Target, a DUF6705 domain-containing protein from Flavobacteriales: MKKIFTILLLSNLFYSAFAQQTCSVFTEIPLRSVTTSVPRNECYYLRDTQNELNNYIGIWKAIWNDRTTYVYIAKRVKYYDWVSQYYLDNLVIRFKTIANNGTVLFDNTSLPDDKIKIEGLSFRKADDRYSLLYIDPDLCYTTGNIVINFINPAKTQLQWDYFQNKYEIDSDCFFYNYPEDQLPRPLPGSAIFIKQ

Starting design, an 82-residue minibinder: MITLTDAMYDYISEKAPHLFSDPELRAVIVKFIQLFLIDNGYPPDAIFSSPDSSDDSLSEEDLEEAKKYAEELIDYLEELLE

Backbone model:
């Protein structure tokens, strides 16, 4: 009980307490060329020196199954990540998923930056793809990885791959007893998003 | 056949089940795993196959490296929680 309370309290305090590290000087590393072993809590800044992330900014649309999803991609500059304990430029993604009949099924487009459900982690070493993490407190902390890249030279078509991670749903989760075909499906697994 | 993410998650849950009673902390553990994969050049969808699989599987050395980081993560989280 004490550790559970501490974890919950620390999660909120960690977000607030680590939001602004006092740094007089930053050690900048290009975000694209990051290798392993970036020192924690030493005022490192993984910078998008070529503004490569800017190509993703905007509104993107995909139609999947009987749904339409809009993603709203923005860039955060020099954001402190308390988990990695360094600063970085990264993408944040808000989304709205709409049923075929126009009913809004999921909408987090009004969330502030400190409540974002999809945040960028880094570019992958092996390819030109950008990796993001999805965590949804409103869906019982559903988690997964999202990988995005452009599929055409004009950068108007975005490949989107979402890999939902294994996780445990507690019995107080509102969809704990839902049948498979009624589980929440906020985002497409694999889709091509078109820039709007 | 399971992803390296799921393998690390399962390993941590077996070694430190006390960290898994809180869904928010479970999500934080996933973030640590993903940062490890990125830092070591693994794709997030990297697959660890059973010994019966002969194709696109990660090596036993990759799995042992993942277990090492999982142990370090457990130590870090426990220290953080005091």
């Amino acid at each position: 009980m004490k550790k559970i309370f501490t974890i919950l309290l620390l999660s909120n305090l960690f977000y607030s307490a680590f939001a602004q590290q006092t740094c007089s000087v930053f050690t900048e590393i290009p975000l694209r060329s990051v290798t392993t072993s970036v020192p924690r809590n030493e005022c490192y800044y993984l910078r998008d020196t070529q503004n490569e992330l800017n190509n993703y900014i905007g509104i993107w649309k995909a139609i999947w199954n009987d749904r339409t999803t809009y993603v709203y991609i923005a860039k955060r500059v020099k954001y402190y990540d308390w988990v990695s304990q360094y600063y970085l430029d990264n993408l944040v993604i808000r989304f709205k998923t709409i049923a075929n009949n126009g009913t809004v099924l999921f909408d987090n487009t009004s969330l502030p930056d400190d409540k974002i459900k999809i945040e960028g982690l880094s570019f992958r070493k092996a390819d030109d793809r950008y990796s993001l993490l999805y965590i949804d407190p409103d869906l019982c902390y559903t988690t997964g990885n999202i990988v995005i890249n452009f599929i055409n030279p004009a950068k108007t078509q975005l490949q989107w791959d979402y890999f939902q991670n294994k996780y445990e749903i507690d019995s107080d989760c509102f969809f704990y007893n839902y049948p498979e075909d009624q589980l929440p499906r906020p985002l497409p697994g694999s889709a091509i998003f078109i820039k709007q | 056949m399971i992803t390296l993410t799921d393998a690390m998650y399962d390993y941590i849950s077996e070694k430190a089940p006390h960290l898994f009673s809180d869904p928010e902390l479970r999500a934080v553990i996933v973030k640590f795993i993903q940062l490890f994969l990125i830092d070591n050049g693994y794709p997030p969808d990297a697959i660890f196959s059973s010994p019966d699989s002969s194709d696109d599987s990660l090596s036993e050395e990759d799995l042992e490296e993942a277990k090492k980081y999982a142990e370090e993560l457990i130590d870090y989280l426990e220290e953080l929680l005091e």

The site lies across the target's strands and neighbouring loops. It combines hydrophobic and aromatic residues (W82, V83, L121, L133, I135, Y141) with charged ones (D81, E119, R124, D170). The binder meets it mainly through its third helix and the following loop. All structures and binding outcomes here are computed from predicted interfaces, not measured.

What happens with L to K at position 25 and N to H at position 40? In the binder's third helix, L25 has no lasting target contact and N40 only grazes target K125.

Result: Predicted binding is essentially unchanged. The binder shifts, K25 stays clear of the target and H40 brushes target S37. Neither replacement adds a substantial contact.

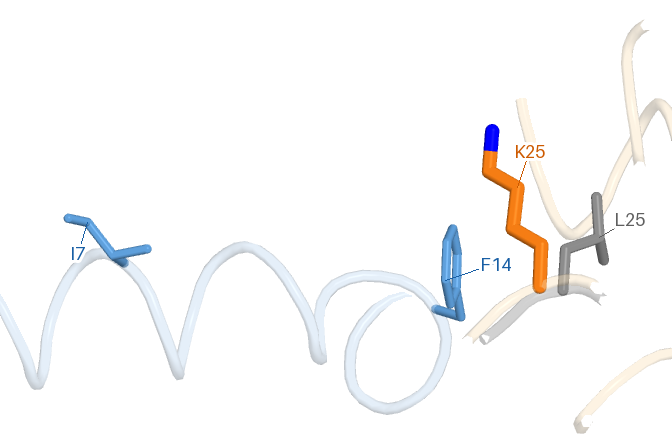
L to K at position 25, with the old side chain gray, the new one orange and target I7 and F14 blue. Only one of the repeated predictions is pictured each time, with dashes for its possible hydrogen bonds; some don't hold up in repeat predictions, and the text doesn't count them.

How does L to I at position 35 fare? Binder L35 rests against target V83, S84 and L121.

Result: The modelled interaction holds steady. I35 loses target L121 but keeps the others, while binder Y9 meets target Y167. A similar hydrophobic side chain seems tolerated.

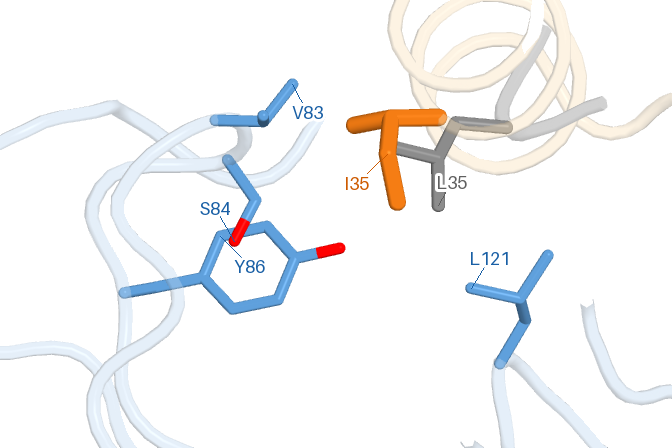
L to I at position 35, with target V83, S84 and L121.

What about D to S at position 10 with K to M at position 31? Binder D10, in the first helix, forms a salt bridge with target K166. Binder K31 bridges to target D81 and E119 and lies against V83 and L133.

Result: The pair is predicted to weaken binding greatly. S10 loses its partner, and M31 keeps only the hydrophobic contacts. Leaving the target's acids without a positive charge is a plausible cost, though either replacement could contribute.

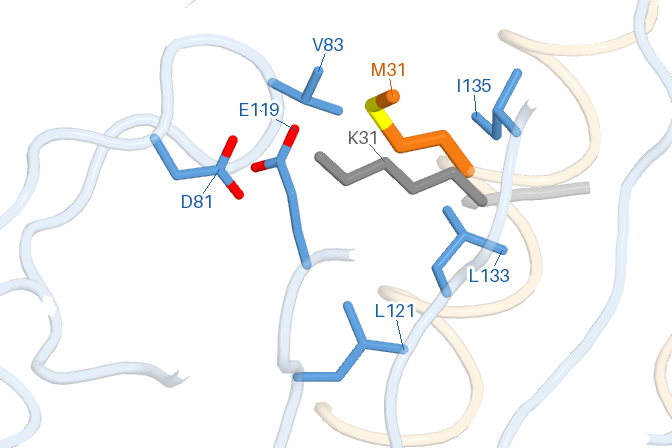
K to M at position 31, with target D81, V83, E119 and L133.

What does R to Y at position 26 do? Binder R26 makes a salt bridge with target D170.

Result: This is a poorer predicted binder. Y26 lies against target Y141, T143 and Y167 and hydrogen-bonds to T143, but the bridges to D170 and K166 disappear. The ring's contacts apparently cannot make up for the lost charge pairing.

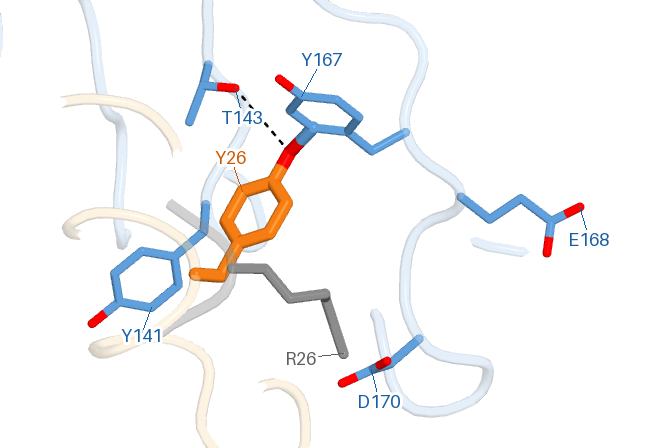
R to Y at position 26, with target Y141, T143, Y167 and D170.

What follows from R to L at position 26 and I to Q at position 38? Binder R26 pairs with target D170, and binder I38 sits against target L121 and S122.

Result: The modelled interaction gets much weaker. L26 finds no partner, while Q38 retains target L121 and hydrogen-bonds to S122 and S131. The binder moves, also losing its bridges to target K166 and R124. Removing the arginine probably hurts, and a polar group beside L121 may add to that.

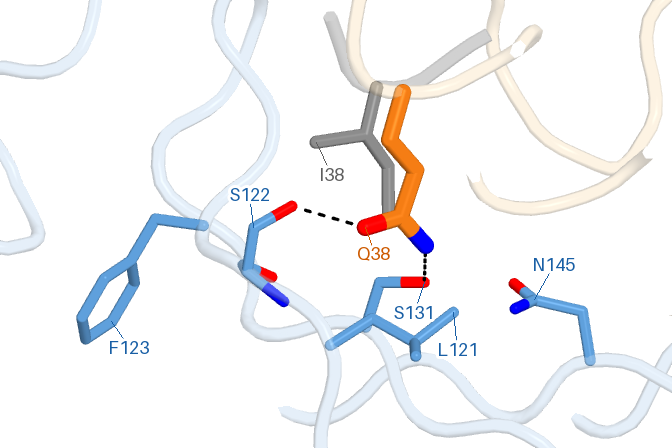
I to Q at position 38, with target L121, S122 and S131.

How do P to V at position 44 and Y to N at position 76 fare? Binder P44, in the loop, touches target N145, while binder Y76, in the fourth helix, skims target Q85.

Result: Predicted binding stays about level. In a shifted pose, V44 meets target R124 and N76 has no lasting contact. The first helix trades target K166 for Y167, suggesting that the K166 bridge is replaceable.

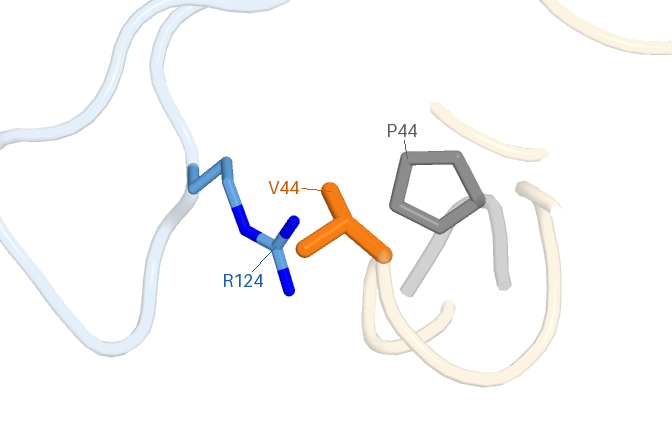
P to V at position 44, with target R124 and the old binder laid onto the new pose.

What about K to L at position 31 with P to K at position 44? Binder K31 pairs with target D81 and E119, and binder P44 contacts target N145.

Result: The design is a far poorer predicted binder. Its placement is too uncertain to assign contacts. Leucine cannot pair with the acids, and lysine might repel target R124, but their effects cannot be separated.

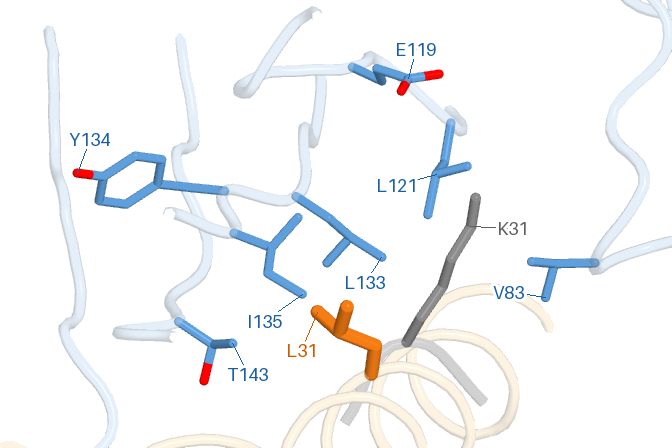
K to L at position 31, with target V83, E119 and L133.

What comes of E to D at position 24 and F to V at position 32? Binder E24 touches and hydrogen-bonds to target Y141, and binder F32 leans on target V83.

Result: The modelled interaction hardly changes. D24 keeps its contact without the hydrogen bond, and V32 scarcely reaches target V83. Binder Y76 and L80 now engage the target's W82–V83 patch, perhaps compensating.

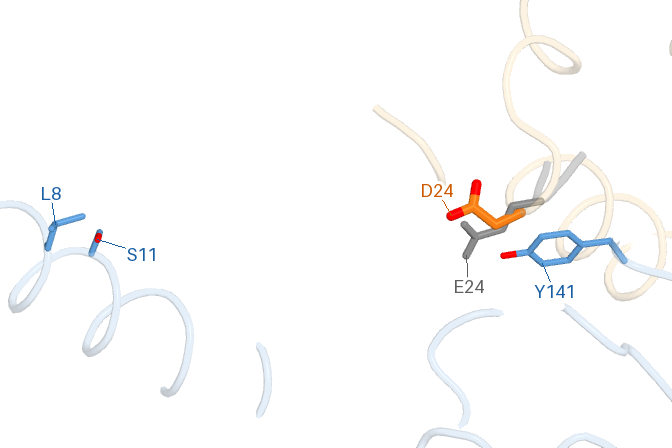
E to D at position 24, with target Y141.

What does L to M at position 80 do? Binder L80, in the fourth helix, has no persistent target contact.

Result: Predicted binding is much the same. M80 also stays off the target, which probably explains why.

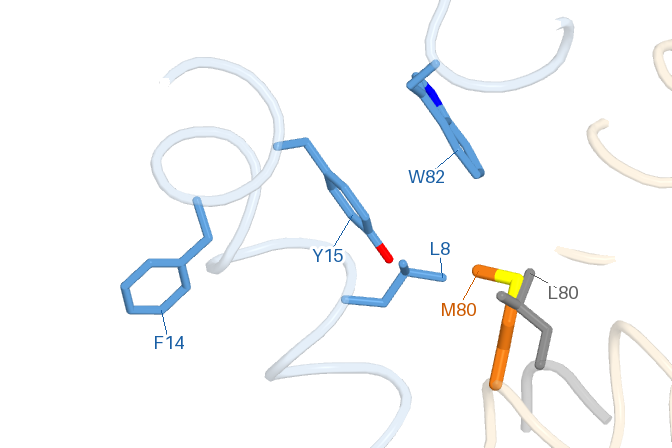
L to M at position 80, with target F14, Y15 and W82.

How does F to K at position 20 fare? Binder F20, in the second helix, does not consistently touch the target.

Result: This is an equally good predicted binder, or nearly so. K20 gains a salt bridge with target E168, while binder D6 loses its hydrogen bond to the target K166 backbone. The two may offset each other.

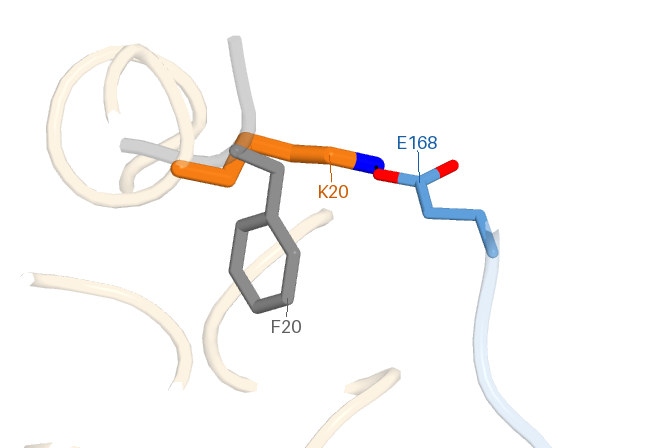
F to K at position 20, with target E168.

What happens with A to I at position 27 and L to Q at position 80? Binder A27 nestles against target I135 and Y141, while binder L80 lacks a regular partner.

Result: The modelled interaction gets far weaker. I27 keeps both neighbours and Q80 touches target A17, but the pose changes, separating binder E24 from target Y141 and breaking the K166 bridge. Isoleucine may be too bulky here, although this trial does not isolate it.

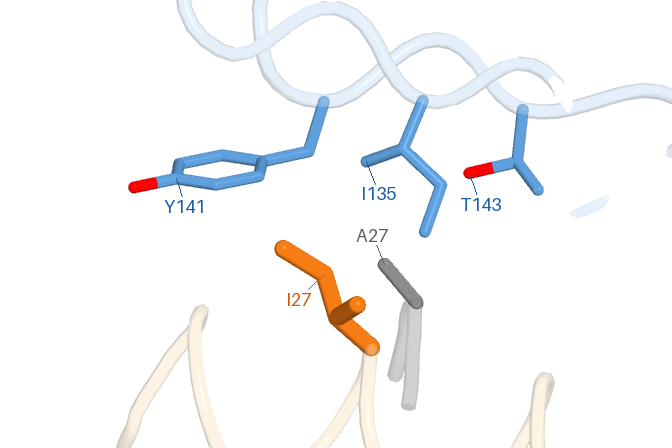
A to I at position 27, with target I135, Y141 and T143.

What about R to A at position 26? Binder R26 supplies the bridge to target D170.

Result: The replacement is predicted to weaken binding. A26 has no lasting contact, and the binder shifts. With both a ring and a small side chain falling short, the arginine's charge and reach are probably what matter.

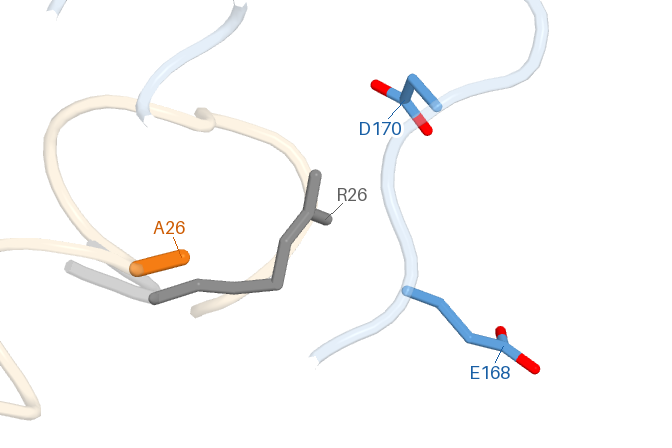
R to A at position 26, with target E168 and D170.

What follows from P to I at position 23 and L to N at position 35? Binder P23 touches target Y141, and binder L35 contacts target V83, S84 and L121.

Result: The modelled interaction gets weaker. I23 adds target C140, N35 loses L121, and the binder moves, giving up target S122 and the K166 bridge. Since isoleucine at 35 loses L121 without penalty, asparagine's polarity or the proline's removal is a likelier cause.

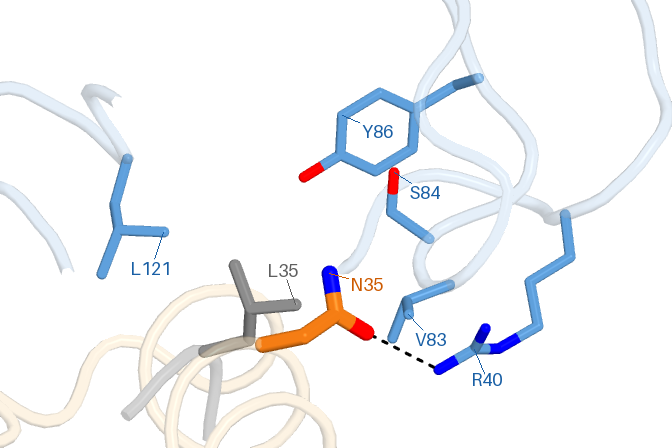
L to N at position 35, with target V83, S84 and L121.

What does N to I at position 40 do? Binder N40 only grazes target K125.

Result: The replacement is predicted to strengthen binding and is kept in the best design so far. I40 itself still just brushes target K125, so its own contacts do not explain the gain. Binder F32 now reaches target W82 and binder D39 hydrogen-bonds to target S37, suggesting an indirect effect.

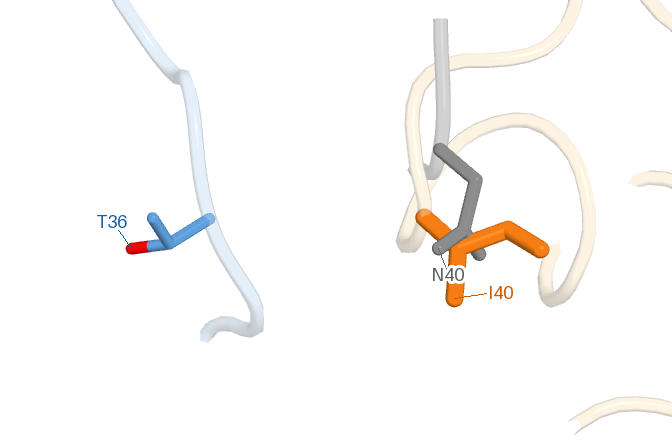
N to I at position 40, with target T36.

With I40 in place, how do Y to A at position 11 and P to D at position 44 fare? Binder Y11, in the first helix, has no lasting target contact, and binder P44 touches target N145.

Result: This is a better predicted binder than the best design so far, and both replacements are kept. A11 stays off the target, while D44 lies against target R124 and hydrogen-bonds to the K125 backbone. The pose shifts, bringing binder D6 and V30 onto target Y167. An acid plausibly suits this basic patch, but neither replacement is tested alone.

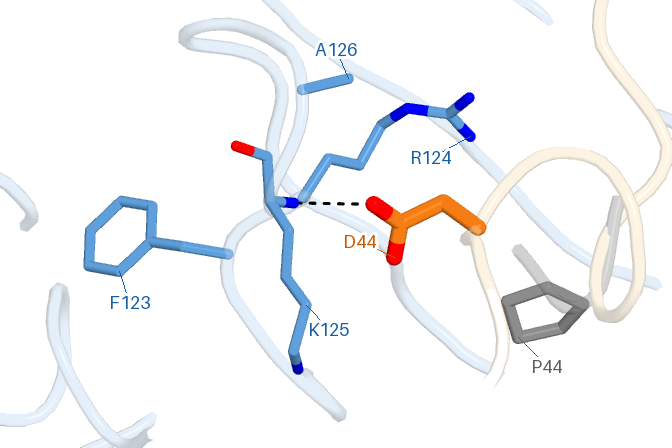
P to D at position 44, with target R124 and K125 and the old binder laid onto the new pose.

The best design overall carries Y to A at position 11, N to I at position 40 and P to D at position 44. It is a far better predicted binder than the start, with a confidently modelled interface.

Final design: MITLTDAMYDAISEKAPHLFSDPELRAVIVKFIQLFLIDIGYPDDAIFSSPDSSDDSLSEEDLEEAKKYAEELIDYLEELLE

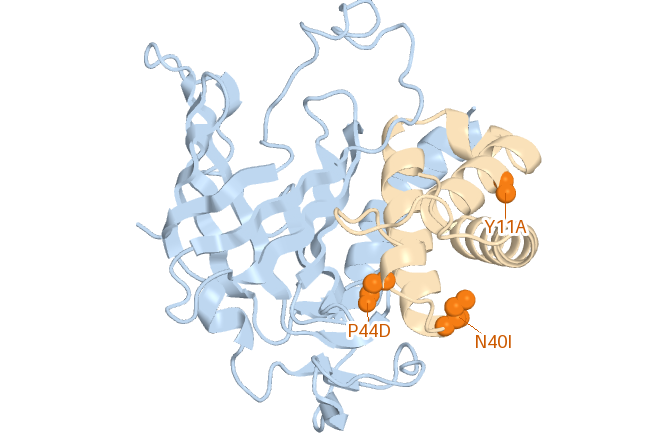
The final complex, with the target pale blue, the binder pale orange and the side chains that differ from the start as orange spheres.

What does this target want from a binder? The predictions favor a helix with long, positive side chains at binder positions 26 and 31, facing target D170 and the D81/E119 pair. Around them, they favor a small residue at 27 against target I135 and Y141, and hydrophobic residues at 35 and 38 near target V83 and L121. Isoleucine at 40 appears to help indirectly. In the binder's loop, acids at 44, 45 and 52 complement target R124 and R129.

The predictions argue most directly against replacing binder R26. Paired replacements also caution against removing the charge at 31, adding bulk at 27, making 35 or 38 polar, or putting a positive charge at 44.